# Shaping a nanobody against a Rhodococcus helix-turn-helix regulator

The starting design is a nanobody that sits against several helices and loops of its target, a helix-turn-helix transcriptional regulator from Rhodococcus.

Starting nanobody: EVQLLESGGGEVQPGGSLRLSCAASGFEFDNQDMSWYRQAPGKQREWVSTITFFDEIYYAESVKGRFTISRDNAKNTLYLQMSSLRAEDTAVYYCATYIYLALTLDPRSTTSYWGQGTLVTVKP

Target: MAADNIRMTPAVQAVLTLLLRHPEKEIYGYRVMDALGYSSGKTYRILARLTGANWLVRHDPGVDSVSGKPRVTYSIAPAARTTIKAALADARERERRGSRFRAHGPRLPPSIE

Predicted starting complex, target first:
Amino acid sequence: MAADNIRMTPAVQAVLTLLLRHPEKEIYGYRVMDALGYSSGKTYRILARLTGANWLVRHDPGVDSVSGKPRVTYSIAPAARTTIKAALADARERERRGSRFRAHGPRLPPSIE
Amino acid sequence: EVQLLESGGGEVQPGGSLRLSCAASGFEFDNQDMSWYRQAPGKQREWVSTITFFDEIYYAESVKGRFTISRDNAKNTLYLQMSSLRAEDTAVYYCATYIYLALTLDPRSTTSYWGQGTLVTVKP
């Protein structure tokens, strides 16, 4: 079976782009929430849906040394990487008419002012 | 550690072709946008082409139709096929990538990594 039917809303695209492009492989859900400015409910619903589709892996918590509390992390499932990138590319193609590629594609190289 | 190593440069006649390669290591190559830049003697470095992590491709106007960027994620290698070469294409060619310093989508929160460059000389 190809990937599950994940609706590629702008919020889902932002979560996936964030997780793919950063050097940290396992990310606490609250950091995704803070980075994107989403509510807790919206963030965790997206993370749960992507985990249920096996696009993300939810990792059992270790003890967070700062808070002393268990915290769950998420990462891109290695087996899903190709599927995720294809879904992002397809979503980008559909949005091209609306000029909506600012969040995750190049606009200007940093060396050009 | 991030490493980028260009190769494939050399001397060529006008109208000729060269293929540049950039071997990458030390980061998740298939998750990053990859770019080519060039610097001619006495000039500022200029952008040539970019391929995004989802394979969208962009070119500077001066090279459109003559250069083709591509990537092979299985080999962690970026390519630039150059054809119809002109004297003004003479430069040191660099591959580059921008990697986020923090968990954000703000492109200003990146640092650049560059190769050492490979020289392309188009004879007059």

Residues are numbered sequentially along each chain, without an antibody numbering scheme. All structures and binding effects here are inferred by computation, and none has been measured.

The nanobody's first binding loop, CDR1, pairs acidic side chains with target Arg21, Lys25, Arg81 and Lys85. CDR2 lays Phe53 and Phe54 against the helices, while CDR3 runs past target His22 and sets Leu103 and Leu105 on a largely nonpolar patch. This design is the initial lead, and every change is made to the nanobody that leads at the time.

## 1. What happens with leucine in place of Asp33 and threonine in place of Leu105?

Asp33 forms a salt bridge with target Arg21, and Leu105 rests on target Ala14, Thr17, Leu18 and Leu36. The design ranks worse and has no reliable modelled pose. Losing either the charge pair or the nonpolar packing could be responsible.

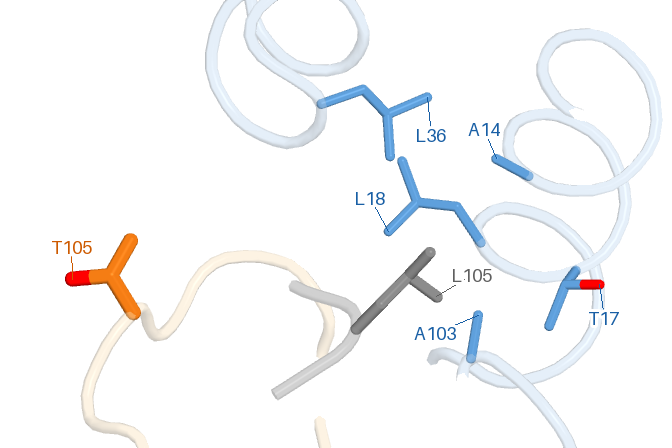
Threonine in place of Leu105 is overlaid on the earlier pose by target Ala14, Thr17, Leu18 and Leu36, with the old side chain gray, the new one orange and target residues blue. Dashes in these pictures mark polar contacts in a single prediction; the discussion ignores those that don't recur across predictions.

## 2. How does valine in place of Thr104 fare?

Thr104, in CDR3, has a backbone hydrogen bond with target His22. Predicted affinity falls, and the nanobody's placement becomes uncertain. Valine has threonine's shape without its hydroxyl, so that group may help support the loop, but the backbone contact alone does not explain the loss.

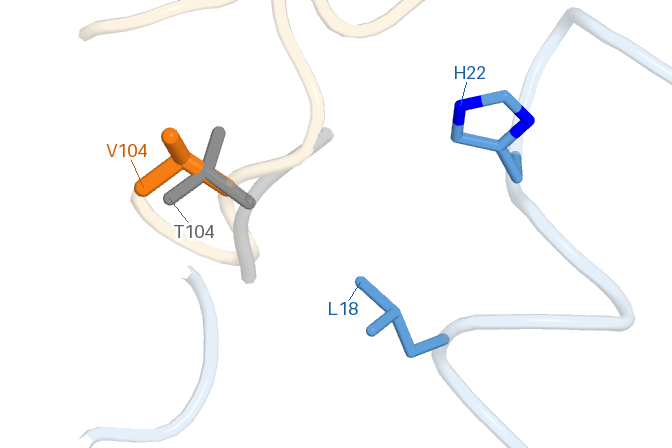
Valine in place of Thr104 is shown with target Leu18 and His22.

## 3. What does arginine in place of Glu28 do?

Glu28, in CDR1, makes a salt bridge with target Lys25. This design ranks worse than the lead. No dependable pose emerges, though a positive side chain would plausibly be repelled by the lysine.

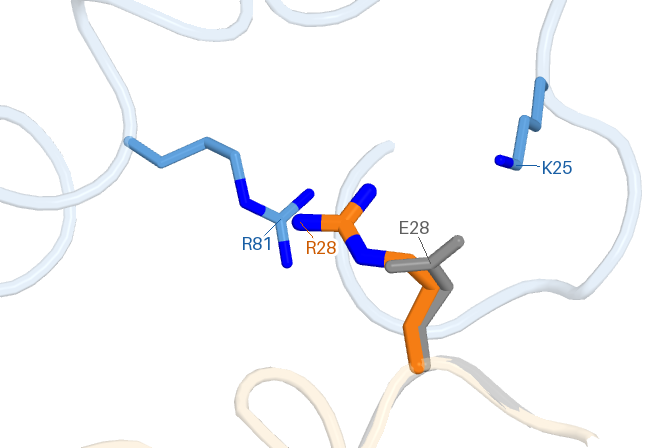
Arginine in place of Glu28 is overlaid on the earlier pose near target Lys25 and Arg81.

## 4. What about arginine in place of both Thr52 and Tyr100?

Thr52 in CDR2 touches target Pro106, and Tyr100 in CDR3 lies against target Arg21 and His22. The pair ranks worse, leaving the binding geometry unresolved. Extra positive charge may suit this basic surface poorly, but neither change is tested alone.

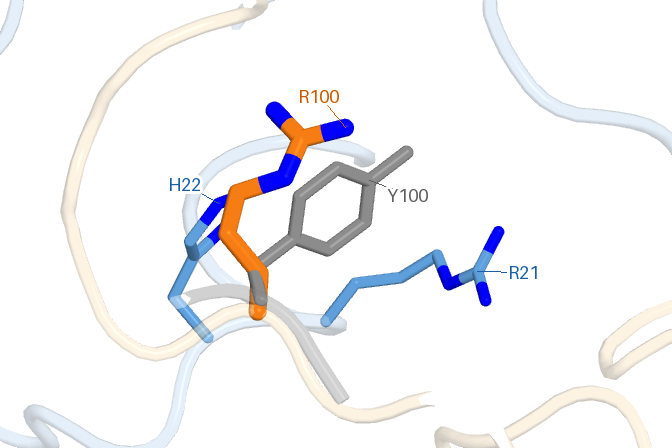
Arginine in place of Tyr100 is overlaid on the earlier pose beside target Arg21 and His22.

## 5. What follows from proline in place of Leu105?

Leu105 covers target Ala14, Thr17, Leu18 and Leu36. Predicted affinity is essentially unchanged, so the starting design remains the lead. Proline keeps only the contact with target Leu36. Its rigid ring might compensate for the lost packing in this particular design.

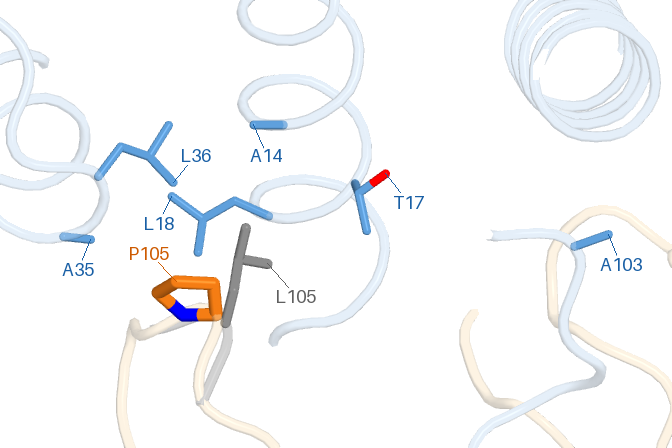
Proline in place of Leu105 appears among target Ala14, Thr17, Leu18 and Leu36.

## 6. How do histidine in place of Gln32 and leucine in place of Asp33 fare?

In CDR1, Gln32 grazes target Arg21, the salt-bridge partner of Asp33. Predicted affinity falls, and the complex cannot be modelled with confidence. Both designs containing Leu33 lose ground, which suggests that the charge pair matters, although each carries a second change.

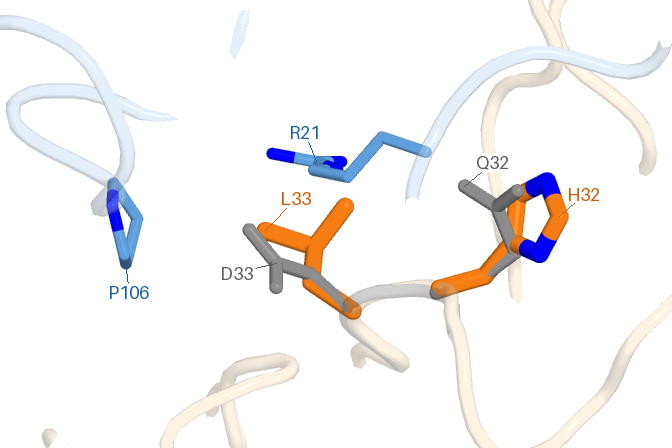
Histidine in place of Gln32 and leucine in place of Asp33 are overlaid on the earlier pose near target Arg21 and Pro106.

## 7. What does lysine in place of Tyr58 do?

Tyr58, in CDR2, hydrogen-bonds to target Arg92 and leans on target Pro106. The design ranks better and becomes the current lead.

Lys58 sits near the like charge of target Arg92, normally an unfavorable arrangement, so its own contacts do not explain the gain. Elsewhere, binder Phe54 picks up target Leu88 while binder Thr50 leaves target Pro106. Removing the ring may let CDR2 settle differently.

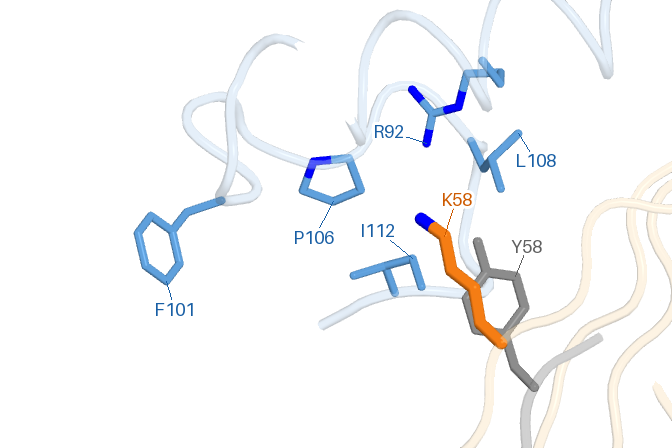
Lysine in place of Tyr58 is shown with target Arg92, Phe101 and Pro106.

## 8. With Lys58 present, what follows from proline in place of Leu105?

Leu105 still rests on target Ala14, Thr17, Leu18 and Leu36. The design ranks far worse, with no trustworthy pose. The same change is neutral in design 5, so the lead carrying Lys58 may depend more on leucine's packing. Tolerance in one background need not transfer to another.

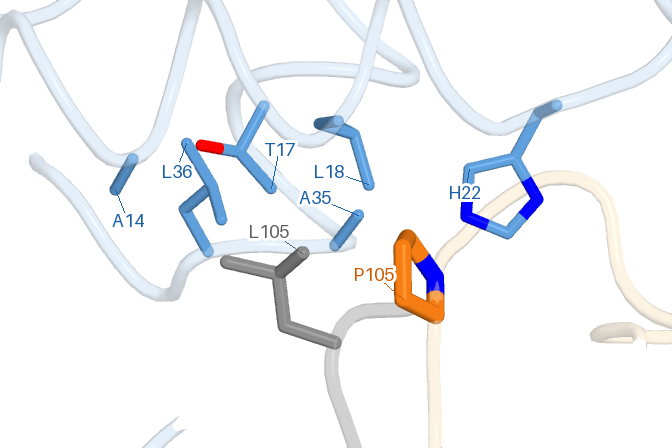
Proline in place of Leu105 is overlaid on the earlier pose among target Ala14, Thr17, Leu18 and Leu36.

## 9. What happens with methionine in place of Tyr98 and glycine in place of Ala102?

In CDR3, Tyr98 contacts target Pro110, and Ala102 has a backbone hydrogen bond with target His22. Predicted affinity rises, and both changes enter the lead.

The nanobody shifts on the target, with Met98 meeting target Pro106 and Gly102 keeping the backbone bond. A flexible methionine side chain or a freer glycine backbone could ease the fit, but their effects cannot be separated.

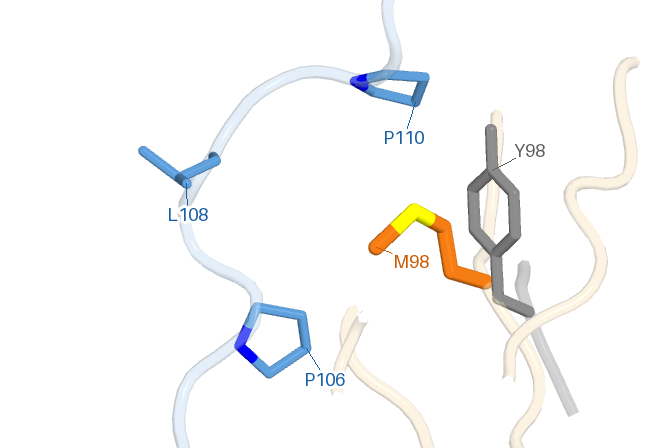
Methionine in place of Tyr98 appears near target Pro106, Leu108 and Pro110.

## 10. How does leucine in place of Phe54 fare?

Phe54 lies along a target helix, touching its Lys85, Leu88, Ala89 and Arg92. This design ranks better and takes over as the lead. Leucine reaches the same residues, while binder Phe53 loses contact with target Thr17 and Leu88. A smaller nonpolar group may fit the helix more comfortably, though the contacts show no clear gain.

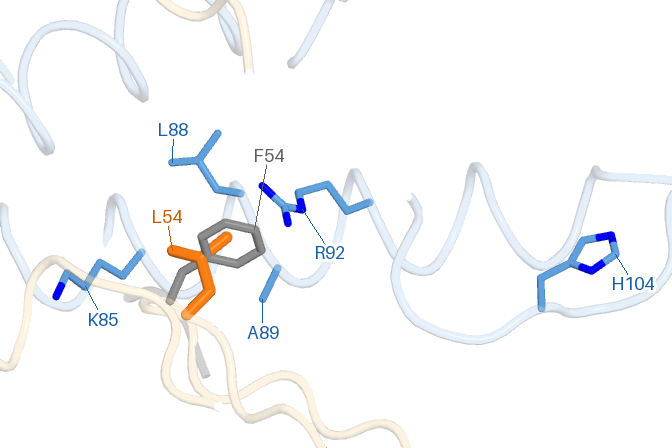
Leucine in place of Phe54 is shown against target Lys85, Leu88, Ala89 and Arg92.

## 11. What about aspartate in place of Glu28 and glycine in place of Gln32?

In the current lead, Glu28 no longer has a lasting target contact, and Gln32 only brushes target Arg21. Predicted affinity rises, so both changes are carried forward.

Asp28 just reaches target Lys25, and Gly32 has no consistent partner. Binder Phe53 regains target Thr17, while binder Trp47 loses target Gly105. With so little direct contact, the pair may act through the shape of CDR1.

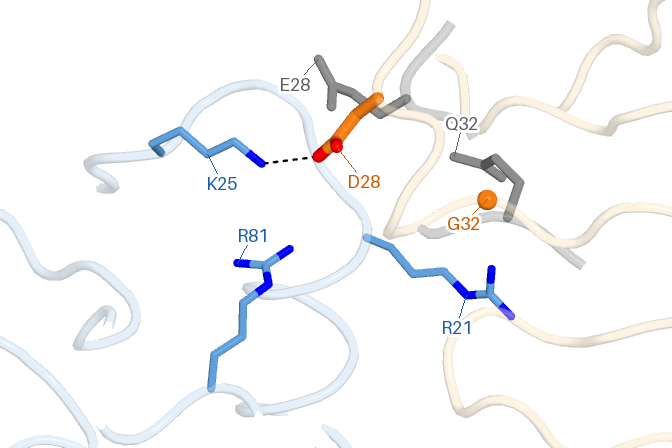
Aspartate in place of Glu28 and glycine in place of Gln32 appear with target Arg21, Lys25 and Arg81.

## 12. What does proline in place of Leu103 do?

Leu103 nestles among target Leu18, His22, Ile27, Arg31 and Ala35. The design ranks worse, and the lead keeps its leucine.

Pro103 trades that packing for backbone hydrogen bonds with target His22 and Arg31. Binder Leu105 moves off target Ala14 and Thr17 onto His22 and Ala35, and binder Phe53 also leaves Thr17. The new bonds probably fail to repay the lost nonpolar contact.

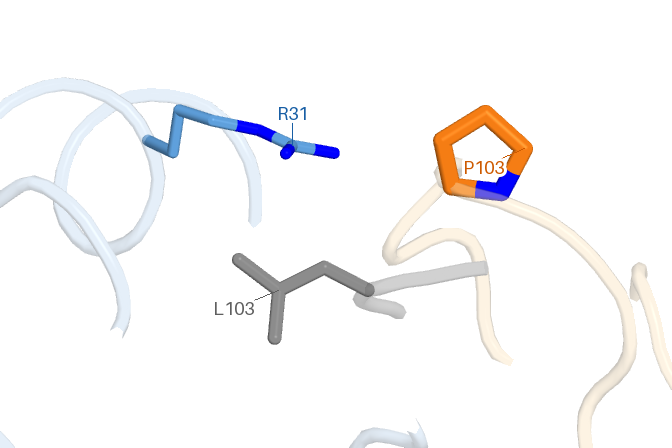
Proline in place of Leu103 is shown by target Arg31, with the earlier nanobody overlaid on the new pose.

## 13. How do arginine in place of Asp28 and histidine in place of Asp30 fare?

Asp28 lightly touches target Lys25, and Asp30 has a backbone hydrogen bond with target Lys85. Predicted affinity falls sharply, and no convincing pose is found. Stripping negative charge from CDR1 beside these lysines is a likely cause, consistent with design 3, though each change's share is unknown.

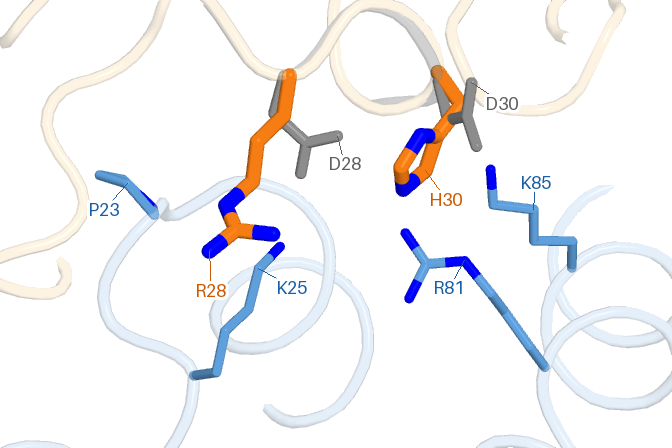
Arginine in place of Asp28 and histidine in place of Asp30 are overlaid on the earlier pose near target Lys25, Arg81 and Lys85.

## 14. What follows from arginine in place of Gly102?

Gly102 meets target His22 through a backbone hydrogen bond. The design ranks about level with the lead and is not adopted. Arg102 finds no steady partner, but binder Asn31 and Met98 gain backbone hydrogen bonds with target Arg21, which may offset the lost bond.

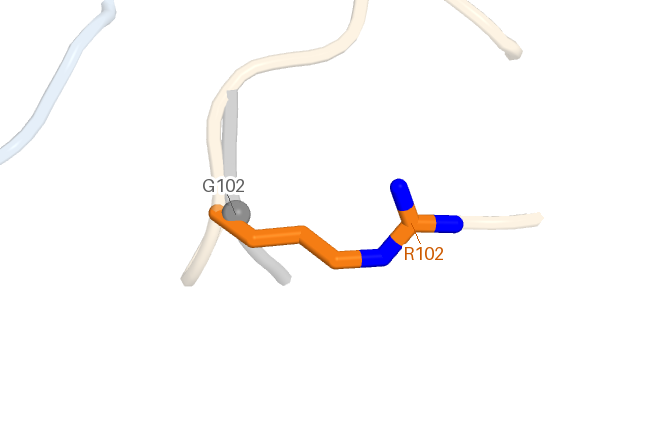
Arginine in place of Gly102 is shown with no target residue near enough to draw.

## 15. What happens with phenylalanine in place of Tyr100?

Tyr100 lies against target Arg21 and His22. Predicted affinity holds about steady, and the lead keeps tyrosine. Phe100 touches only target Arg21, while binder Tyr37 and Ser112 lose target Leu108 and Pro109, respectively. Tyrosine's hydroxyl therefore seems to contribute little.

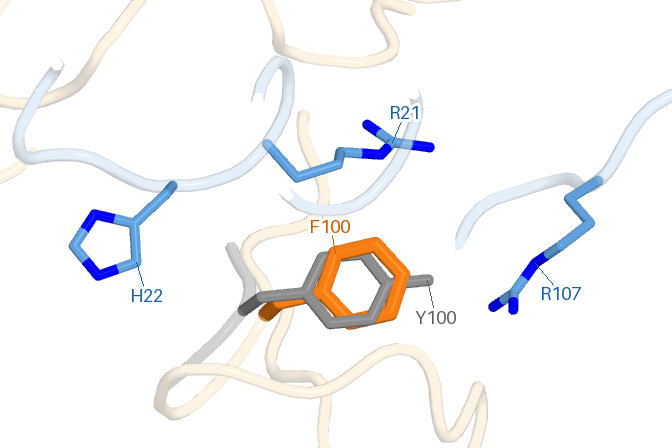
Phenylalanine in place of Tyr100 appears beside target Arg21, His22 and Arg107.

## 16. How does phenylalanine in place of Leu103 fare?

Leu103 occupies the patch formed by target Leu18, His22, Ile27, Arg31 and Ala35. The ranking hardly moves, so the lead stands. The ring keeps those contacts and adds target Val32, but binder Leu105 loses target Leu36. The patch appears to accept a larger nonpolar group without rewarding it.

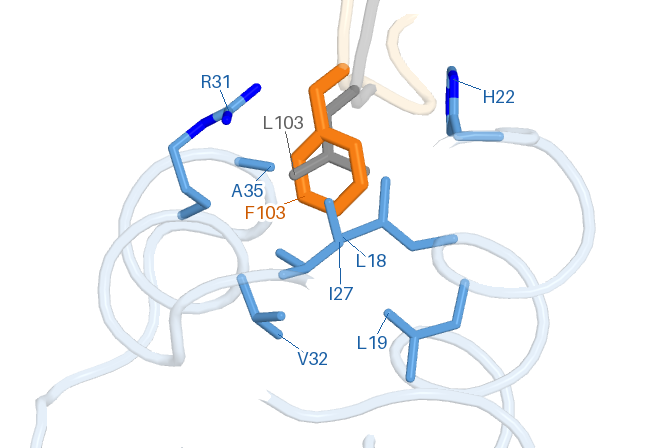
Phenylalanine in place of Leu103 sits among target Leu18, His22, Ile27, Arg31, Val32 and Ala35.

## 17. What about glutamate in place of Asp28 and tyrosine in place of Glu56?

Asp28 skims target Lys25. Glu56, in CDR2, presses against target Ala89 and Arg92 and forms a salt bridge with the latter. The design ranks far worse, and its pose is uncertain. Earlier leads carry Glu28, which makes the lost salt bridge the likelier cause, but this design does not isolate it.

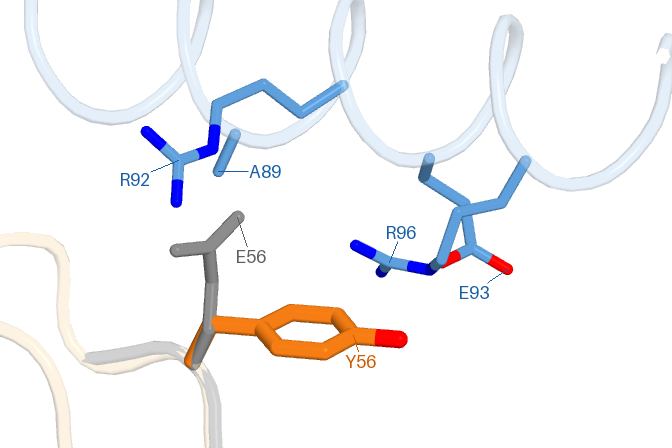
Tyrosine in place of Glu56 is overlaid on the earlier pose near target Ala89, Arg92, Glu93 and Arg96.

## 18. What do phenylalanine in place of Tyr100 and proline in place of Leu103 do?

Tyr100 contacts target Arg21 and His22, while Leu103 contacts target Leu18, His22, Ile27, Arg31 and Ala35. Predicted affinity falls, and neither change is kept.

Phe100 retains target Arg21, but Pro103 only grazes target His22 and Arg31, and binder Leu105 loses target Ala14 and Leu36. The single changes in designs 12 and 15 point to proline as the probable cause.

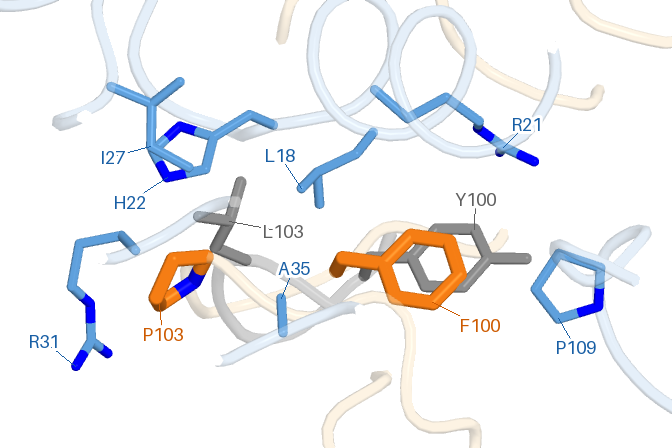
Phenylalanine in place of Tyr100 and proline in place of Leu103 appear with target Leu18, Arg21, His22, Ile27 and Arg31.

## The resulting nanobody

Design 11 is the best overall, ranking far better than the start, with a confidently predicted interface. It differs from the starting nanobody by carrying Asp28, Gly32, Leu54, Lys58, Met98 and Gly102.

Its sequence: EVQLLESGGGEVQPGGSLRLSCAASGFDFDNGDMSWYRQAPGKQREWVSTITFLDEIKYAESVKGRFTISRDNAKNTLYLQMSSLRAEDTAVYYCATMIYLGLTLDPRSTTSYWGQGTLVTVKP

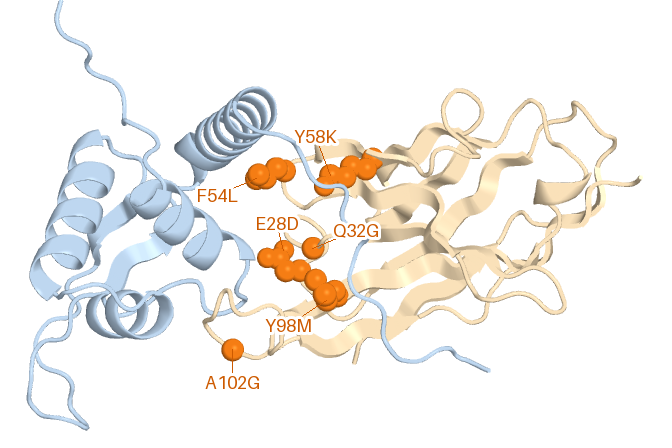
The whole complex shows the target in pale blue and the nanobody in pale orange, with side chains that differ from the start as orange spheres.

## What this target wants from a binder

The predictions favor acidic and polar groups facing the target's basic residues. Binder Asp33 pairs with target Arg21 and binder Glu56 with target Arg92, while binder Asn31 hydrogen-bonds to target Leu20, Arg81 and Lys85. Acids at binder positions 28 and 30 also appear useful, although the evidence for positions 30, 33 and 56 comes from paired changes.

They also favor nonpolar bulk on the helices. In the binder, that means Phe53, leucine over phenylalanine at 54, leucine or phenylalanine at 103, and leucine at 105. Either tyrosine or phenylalanine serves at 100, and threonine is preferred to valine at 104, beside target His22. Binder Met98 and framework residues Tyr37, Arg45, Trp47 and Trp114 meet the target's proline-rich tail. Binder Lys58 is favored over tyrosine for reasons the contacts leave unclear.

The designs that rank worse suggest avoiding positive charge at binder position 28, the loss of acids facing target arginines, and arginines at 52 and 100 together. Proline is disfavored at 103 and risky at 105, where its predicted effect depends on the rest of the nanobody.